# Substitutions in a minibinder directed at a PepSY domain-containing protein

The starting design is a 68-residue minibinder with three helices and an acidic N-terminal loop. It has no well-defined position on its target, a PepSY domain-containing protein from Hyphomicrobiales. All structures and binding outcomes here are computed from models of the complex, and none is measured.

Target sequence, possibly one domain of the protein: MPVPRITTALILLGCLVAPGQASLGADRSPRACLTRAEQRDAIAERKAIPLAAAIKLLRERGRRGEVVRADLCKRDDKLVYELTLLGRNGKVARVEIDAGNGEPISGL

Starting sequence: DDDDDFDEDKKLSPEFVKAILKFNRKAKKRFGDDDDAYWAFLDFLMSIIENQSEDALKELKKFLKELS

Folding the sequences together gives this model.
């Protein structure tokens, strides 16, 4: 029974291909975030630590909550993990981590 | 005074929060060594969170049973 679950999990990468008929909104977020392929390349080239490692460091620093969103984005000349944490009370918090070394950028 | 630095219209119901936290913990435990699989689970979670429909909640709970 394990085999179908593995395949199913991979197929869920069919991600929301809502056809990015993205209307031009004047309030667009920064567009310097990497695609999944670029994220894999950055990790393989050791330009960024793996996501799991970044999350582990965050928890070791006492940050609570489960990561429910993660983006790897360029900030100036470095890569940054932008994480969204979800608490048990439904509160959402954002944390930024330097992806190159795992140090928090705005841990306040 | 900055209670709306989050998108408050995206605040999750307690049922969603509980299910998402459990799902994320199980997915991390099961696939945490495979970074690509973990990223895929995060993408799935994002679609659930953005959708927040009763169908999305049922799908999440069904998936949780399969992970057991």
């Amino acid at each position: 029974m394990p085999v179908p679950r593995i395949t199913t999990a991979l197929i869920l990468l069919g991600c929301l291909v809502a056809p990015g008929q993205a209307s031009l909104g004047a309030d667009r977020s920064p567009r310097a975030c990497l695609t999944r392929a670029e994220q894999r390349d950055a990790i393989a080239e050791r330009k960024a630590i793996p996501l799991a490692a970044a999350i582990k460091l965050l928890r070791e620093r006492g940050r609570r909550g489960e990561v429910v969103r993660a983006d790897l984005c360029k900030r100036d000349d470095k890569l940054v993990y932008e994480l969204t944490l979800l608490g048990r009370n439904g509160k959402v918090a954002r944390v930024e981590i330097d992806a190159g070394n795992g140090e928090p950028i705005s841990g306040l | 005074d900055d209670d709306d630095d989050f998108d408050e219209d995206k605040k999750l119901s307690p049922e969603f929060v509980k299910a998402i936290l459990k799902f994320n913990r199980k997915a991390k435990k099961r696939f945490g060594d495979d970074d690509d699989a973990y990223w895929a689970f995060l993408d799935f979670l994002m679609s659930i969170i953005e959708n927040q429909s009763e169908d999305a909640l049922k799908e999440l709970k069904k998936f949780l049973k399969e992970l057991s």

Each design is made from, and compared with, the best so far, called the working design. Substitutions are always in the binder, and target residues are identified as such.

## Design 1: F31Y, W39L, A40D, F63R

These substitutions replace Phe31 in helix 1, Trp39 and Ala40 in helix 2, and Phe63 in helix 3, none of which has an assignable contact. Computed binding is essentially unaltered. The binder still has no settled position, so little can be inferred about individual residues. The starting sequence remains the working design.

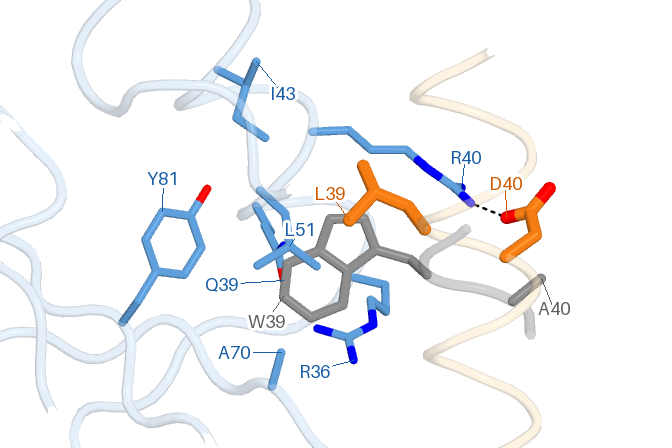
W39L and A40D are shown with target Arg36, Gln39 and Leu51, with old side chains in gray, new ones in orange and target residues in blue. Throughout, dashed lines are the polar contacts of just the one model drawn; the text counts only contacts that most of the models share.

## Design 2: K10Q, N24A, W39L

Lys10 in the N-terminal loop, Asn24 in helix 1 and Trp39 likewise begin without defined partners. With the three substitutions in place, predicted binding rises, and this becomes the working design.

The binder now docks. Leu39 rests against target Arg36 and Leu51, Ala24 grazes target Glu66, Val67 and Val68, and Gln10 makes no lasting contact. Leucine may fit where tryptophan is too bulky, but W39L does not rescue design 1, so it cannot take sole credit.

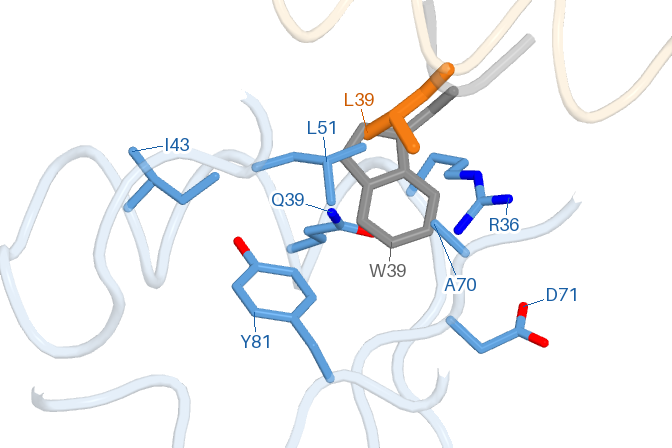
W39L is shown with target Arg36, Gln39, Ile43 and Leu51.

## Design 3: L12K, I49E, E66M

Loop residue Leu12 lies against target Leu86, and Ile49 in helix 2 against target Val68. The binder's Glu66, in helix 3, has no regular partner. Adding these substitutions should weaken binding, and they are not kept. The binder loses its defined placement, plausibly because charged groups are costly to bury against nonpolar side chains.

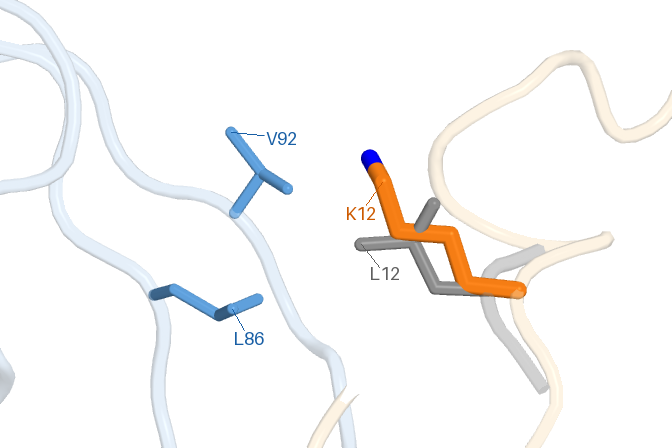
L12K is shown with target Leu86 and Val92.

## Design 4: L21R, G32V, D35M

Leu21 in helix 1 contacts target Glu66, Leu86 and Arg88. Gly32, in the following loop, brushes target Ala52, and Asp35 in helix 2 hydrogen-bonds to the backbone of target Leu51. Relative to the working design, predicted binding improves greatly, and all three substitutions are carried forward.

Arg21 keeps leucine's contacts, adds target Gly87 and hydrogen-bonds to the backbone of target Leu86, despite the nearby positive charge of target Arg88. Val32 covers target Ala52 and Ile55, while Met35 lies along target Gln39, Arg40 and Leu51. Elsewhere, Glu8 meets target Lys91 and Leu42 meets target Arg69. Added nonpolar burial and the new hydrogen bond probably contribute, in unknown shares.

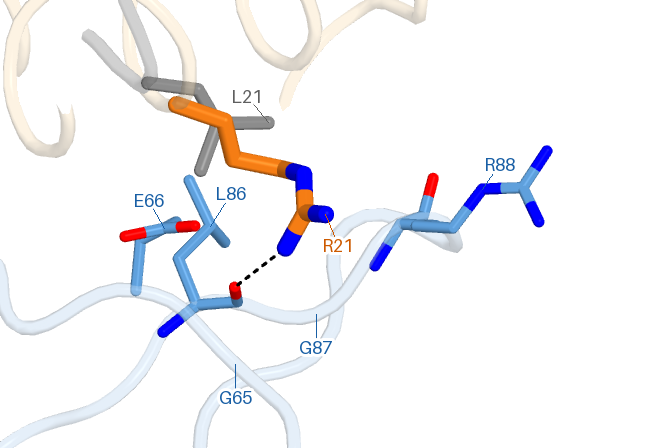
L21R is shown with target Glu66, Leu86, Gly87 and Arg88.

## Design 5: D7E, E8A, R21Y

In the N-terminal loop, Asp7 pairs backbone to backbone with target Val92, and Glu8 touches target Lys91. Arg21 lies against target Glu66 and Leu86 through Arg88. As a result of these substitutions, much predicted affinity is lost, and they are discarded.

Tyr21 retains the packing and hydrogen-bonds to the backbones of target Leu86 and Arg88. However, Glu7 only skims target Val92, Ala8 disengages, and Val17, Arg25 and Val32 each lose packing. Loosening of the loop may outweigh anything tyrosine offers.

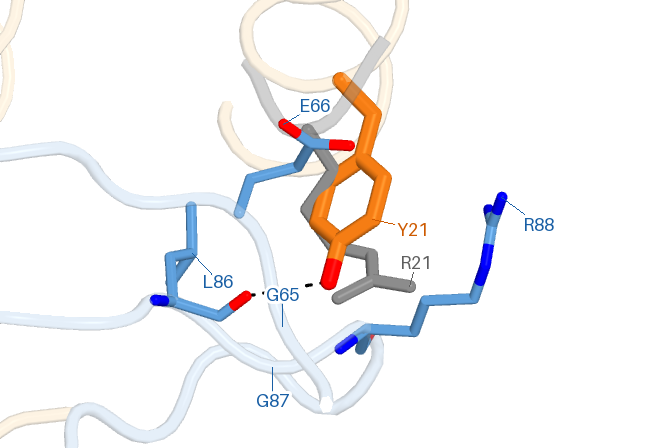
R21Y is shown with target Glu66, Leu86, Gly87 and Arg88.

## Design 6: D5S, E8D, I20L, D36N

Asp5 lightly touches target Val92 and Ala93, and Glu8 contacts target Lys91. Ile20 in helix 1 sits on target Leu86, and Asp36 in helix 2 forms a salt bridge with target Arg40. Computation gives much weaker binding, so the working design stands. No reliable docking remains. Neutralizing the salt bridge and reshaping the side chain at position 20 are both plausible causes.

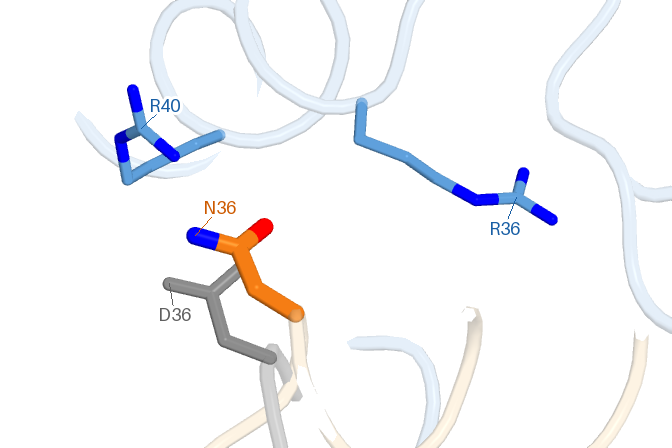
D36N is shown with target Arg36 and Arg40.

## Design 7: D9K, M46S, L67I

Asp9 grazes target Val92, Met46 in helix 2 lies against target Arg69, and Leu67 in helix 3 is outside the interface. With these substitutions in place, modelled binding falls sharply, and none is retained.

Lys9 and Ile67 make no lasting contact, and Ser46 scarcely reaches target Val68 and Arg69. Glu50 gains a salt bridge to target Arg69, but Lys28 loses its bridge to target Glu66, and Glu8 and Val32 lose packing. Serine is probably too short to stand in for methionine, although the charge reversal at position 9 may also matter.

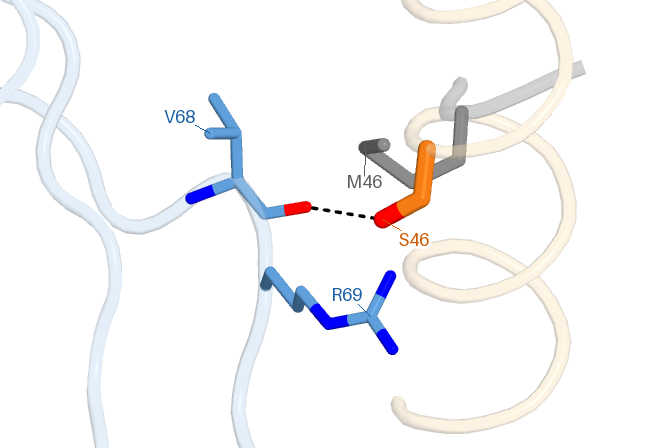
M46S is shown with target Val68 and Arg69.

## Design 8: F6D, K28V, Y38T

Loop residue Phe6 contacts target Lys91. Lys28 in helix 1 touches target Ile55 and pairs with target Glu66, while Tyr38 in helix 2 covers target Leu51 and Ile55. Adding these substitutions is expected to make binding far weaker, and they are set aside. The binder no longer settles in one place, perhaps because aromatic packing and a salt bridge are removed together.

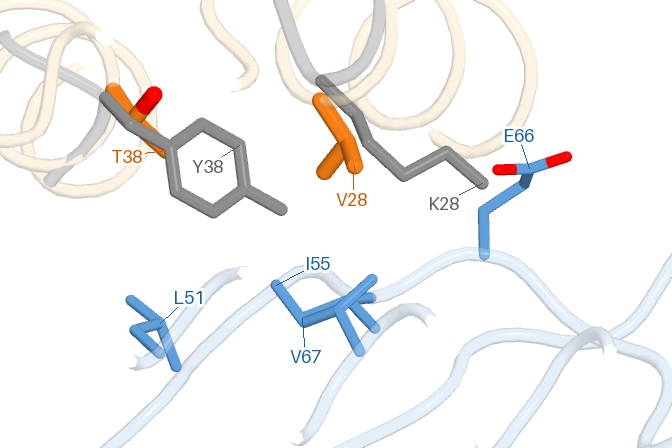
K28V and Y38T are overlaid on the earlier pose, with target Leu51, Ile55, Glu66 and Val67.

## Design 9: A40D

Ala40 in helix 2 makes only glancing contact with target Arg36. Compared with the working design, predicted binding improves, and A40D is adopted.

Asp40 forms a salt bridge with target Arg36, and Asp36 also engages that arginine, although Glu8 leaves target Lys91. Charge complementarity is the likely benefit. Design 1 contains the same substitution without a gain, possibly because that binder is not docked to use it.

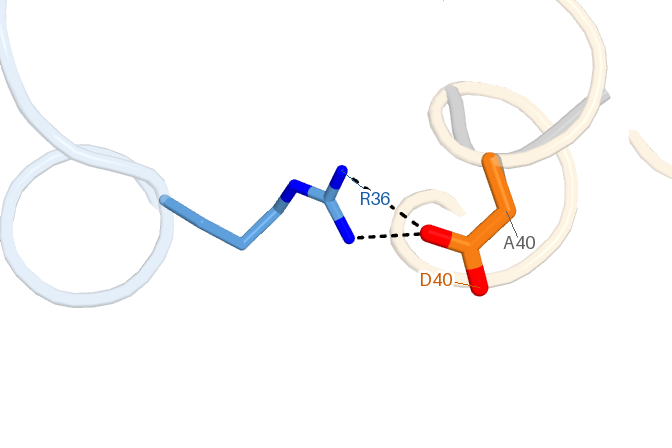
A40D is shown with target Arg36.

## Design 10: D40P

Proline replaces Asp40, a salt-bridge partner of target Arg36. As a result, predicted affinity is lost, and aspartate stays.

Pro40 has no persistent contact. Met46 gains target Val68, but Lys28, Met35 and Asp36 each give up an interaction. Besides removing the charge, proline lacks a backbone amide hydrogen and may distort helix 2.

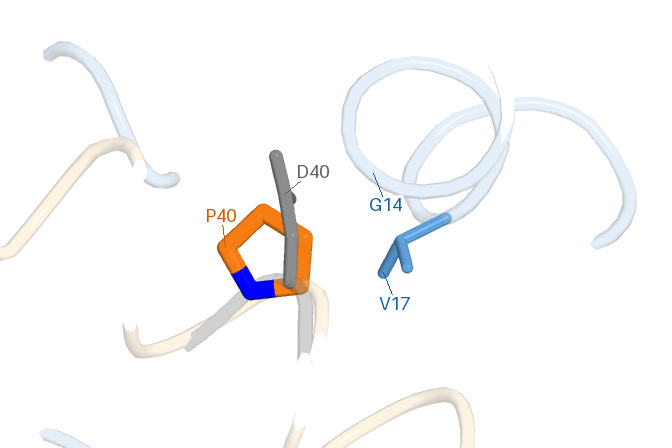
D40P is shown with target Gly14 and Val17, the old binder overlaid on the new pose.

## Design 11: K28R

Lys28 rests on target Ile55 and forms a salt bridge with target Glu66. The computed result for K28R is weaker binding, so lysine is kept.

Arg28 preserves the bridge but leaves target Ile55 for the positively charged target Arg59, and Met35 loses target Leu51. The larger group seems to trade nonpolar contact for repulsion.

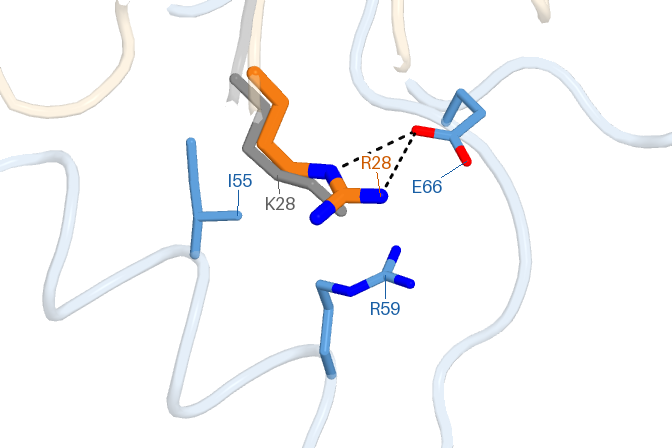
K28R is shown with target Ile55, Arg59 and Glu66, the old binder overlaid on the new pose.

## Design 12: V32K

Val32, between helices 1 and 2, sits against target Ala52. With V32K in place, predicted binding falls steeply, and valine is retained.

Lys32 finds no stable partner, Leu42 and Leu45 lose target Arg69 and Val68 respectively, and Asp36 loses its salt bridge to target Arg36. A charge at this nonpolar patch appears to disturb the seating of helix 2.

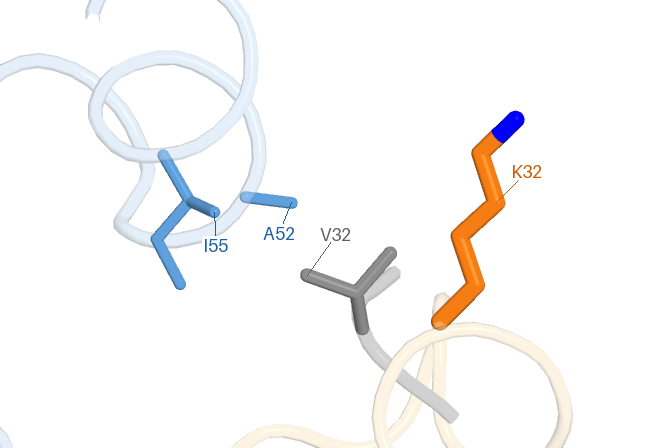
V32K is shown with target Ala52 and Ile55.

## Design 13: R21K, M35I, M46S

Arg21 hydrogen-bonds to the backbone of target Leu86, Met35 contacts target Gln39, Arg40, Ile43 and Leu51, and Met46 contacts target Arg69. Adding these substitutions should make binding much weaker, and they are dropped.

The complex loses its defined arrangement. Lysine has less reach than arginine, isoleucine is less pliable than methionine, and serine offers little packing surface, so any of the three could be responsible.

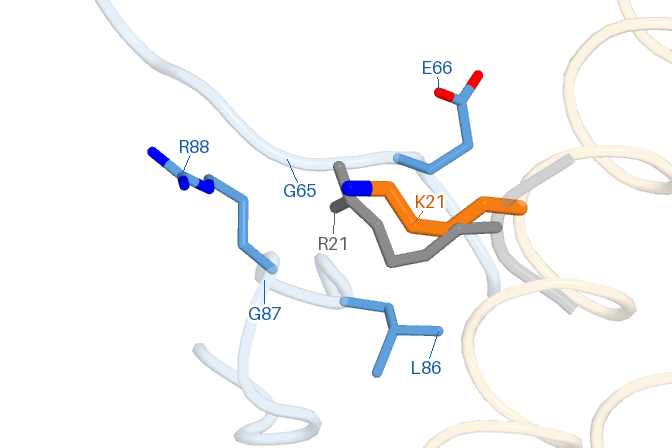
R21K is shown with target Glu66, Leu86, Gly87 and Arg88.

## Design 14: I20H, R21F, D43Q

Ile20 and Arg21 both contact target Leu86, while Asp43 in helix 2 forms a salt bridge with target Arg36. Relative to the working design, modelled binding deteriorates greatly, and nothing is carried forward.

No dependable placement emerges. Histidine brings polarity to a nonpolar contact, the phenylalanine side chain cannot donate arginine's hydrogen bond, and glutamine lacks aspartate's charge. Each may contribute.

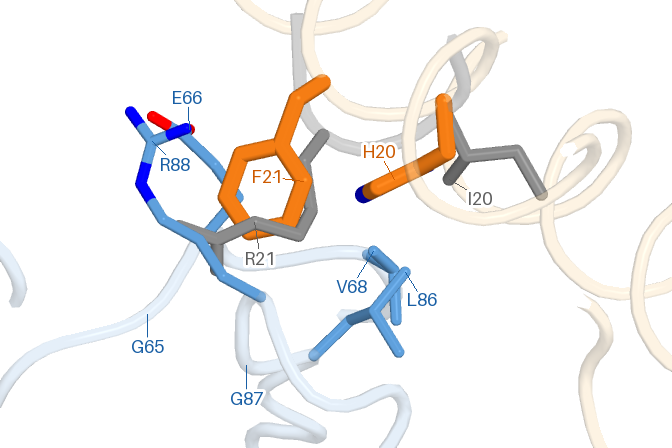
R21F and I20H are shown with target Glu66, Val68, Leu86 and Arg88.

## Design 15: Y38L

Tyr38 spans target Leu51 and Ile55. As a result of Y38L, a great deal of predicted affinity is lost, and tyrosine stays. This substitution alone leaves the binder without a defined position. Hydrophobicity therefore seems insufficient here, and the reach and flat surface of the ring probably matter.

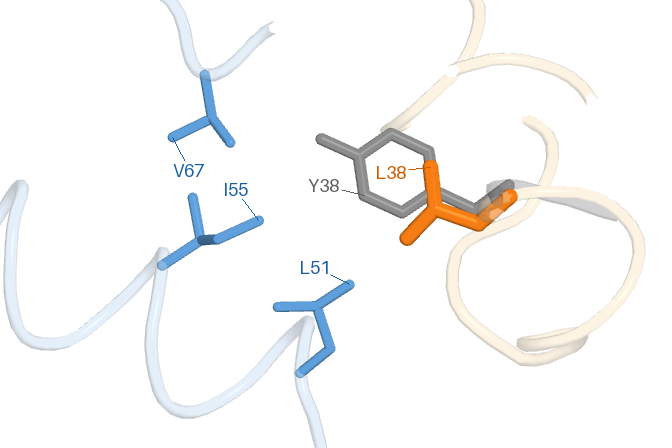
Y38L is shown with target Leu51, Ile55 and Val67.

## Design 16: D2Q, D9P, S13K, D33N

Among these loop residues, Asp2, Asp9 and Ser13 have no regular partners, and Asp33 brushes target Ala52. Computed binding is tighter, and this becomes the working design.

Gln2 and Lys13 remain free, while Pro9 and Asn33 only graze target Val92 and Ala52, respectively. The binder shifts, giving Asp5 a backbone hydrogen bond with target Arg63 and bringing Phe6 against target Arg64 and Gly65. The substituted residues' own contacts do not explain the gain, though a stiffer or less acidic loop might.

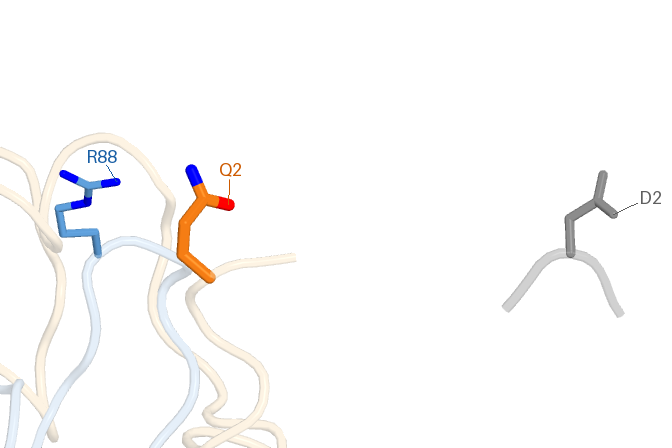
D2Q is shown with target Arg88, the old binder overlaid on the new pose.

## Design 17: I20F

Ile20 presses against target Leu86. With I20F in place, predicted binding drops sharply, and isoleucine is kept. The binder has no clear docking position, which suggests that this site lacks room for an aromatic ring.

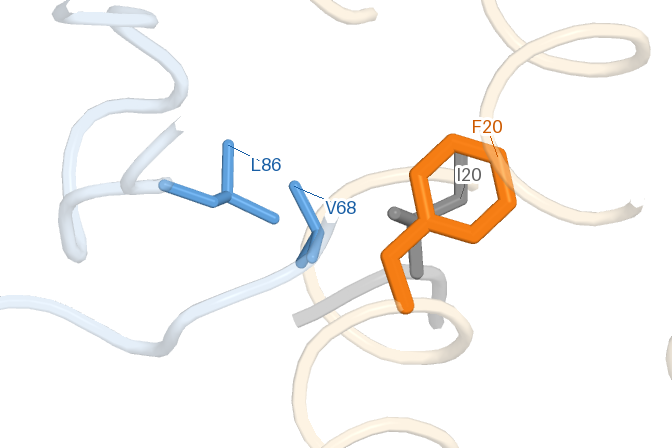
I20F is shown with target Val68 and Leu86.

## Design 18: Q10M, V32F, L39Y, E59Y

Gln10 now touches target Val92, Val32 contacts target Ala52 and Ile55, and Leu39 contacts target Arg36 and Leu51. Glu59 in helix 3 has no lasting partner. Adding these substitutions is expected to weaken binding greatly, and they are not adopted.

Tyr39 keeps leucine's contacts and adds a hydrogen bond to target Gln39, but Phe32 loses target Ile55, and neither Met10 nor Tyr59 engages. Lys28, Met35 and Leu42 also lose packing, so the larger rings may be displacing their neighbors.

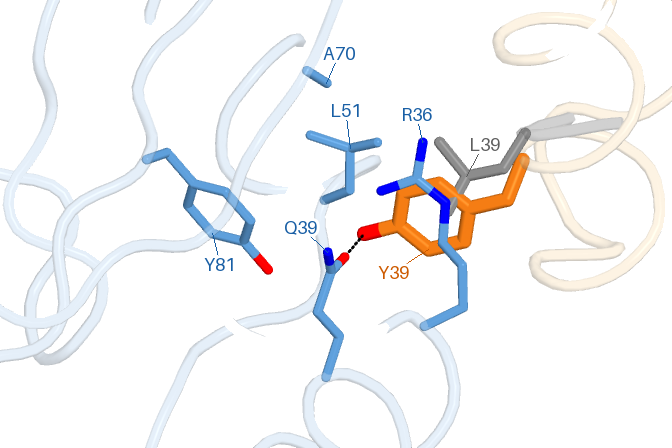
L39Y is shown with target Arg36, Gln39, Leu51, Ala70 and Tyr81.

## The final design

Design 16 is the best overall, with a well-defined modelled interface and far stronger predicted binding than the start. It carries D2Q, D9P, K10Q, S13K, L21R, N24A, G32V, D33N, D35M, W39L and A40D.

Final sequence: DQDDDFDEPQKLKPEFVKAIRKFARKAKKRFVNDMDAYLDFLDFLMSIIENQSEDALKELKKFLKELS

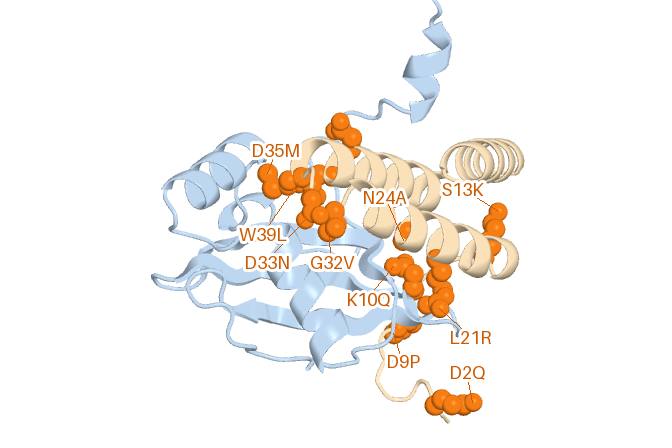
The final complex is shown with the target in pale blue, the binder in pale orange and side chains that differ from the start as orange spheres.

## What the predictions favor

The predictions favor closely fitted packing around target Leu51, Ala52 and Ile55, supplied by aromatic Tyr38, compact Val32, flexible Met35 and Leu39. On the target's strands, they favor nonpolar, non-aromatic side chains: Leu12 and Ile20 against target Leu86, and Leu42, Leu45 and Met46 across target Val68 and Arg69.

Around this core, acidic Asp36, Asp40 and Asp43 complement target Arg36 and Arg40, while basic Arg25 and Lys28 pair with target Glu66. The long Arg21 side chain reaches the backbone of target Leu86. In the N-terminal loop, Phe6 packs broadly, the backbones of Asp7 and Glu8 pair with target Val92, and Glu8 bridges to target Arg94.

Single substitutions give the clearest evidence, favoring aspartate over alanine or proline at position 40 and arguing against I20F, K28R, V32K and Y38L. Combined substitutions suggest, less firmly, avoiding charges at nonpolar contacts, shortening Met46 or disturbing the loop's backbone pairing. A new hydrogen bond does not ensure better predicted binding when surrounding packing is lost.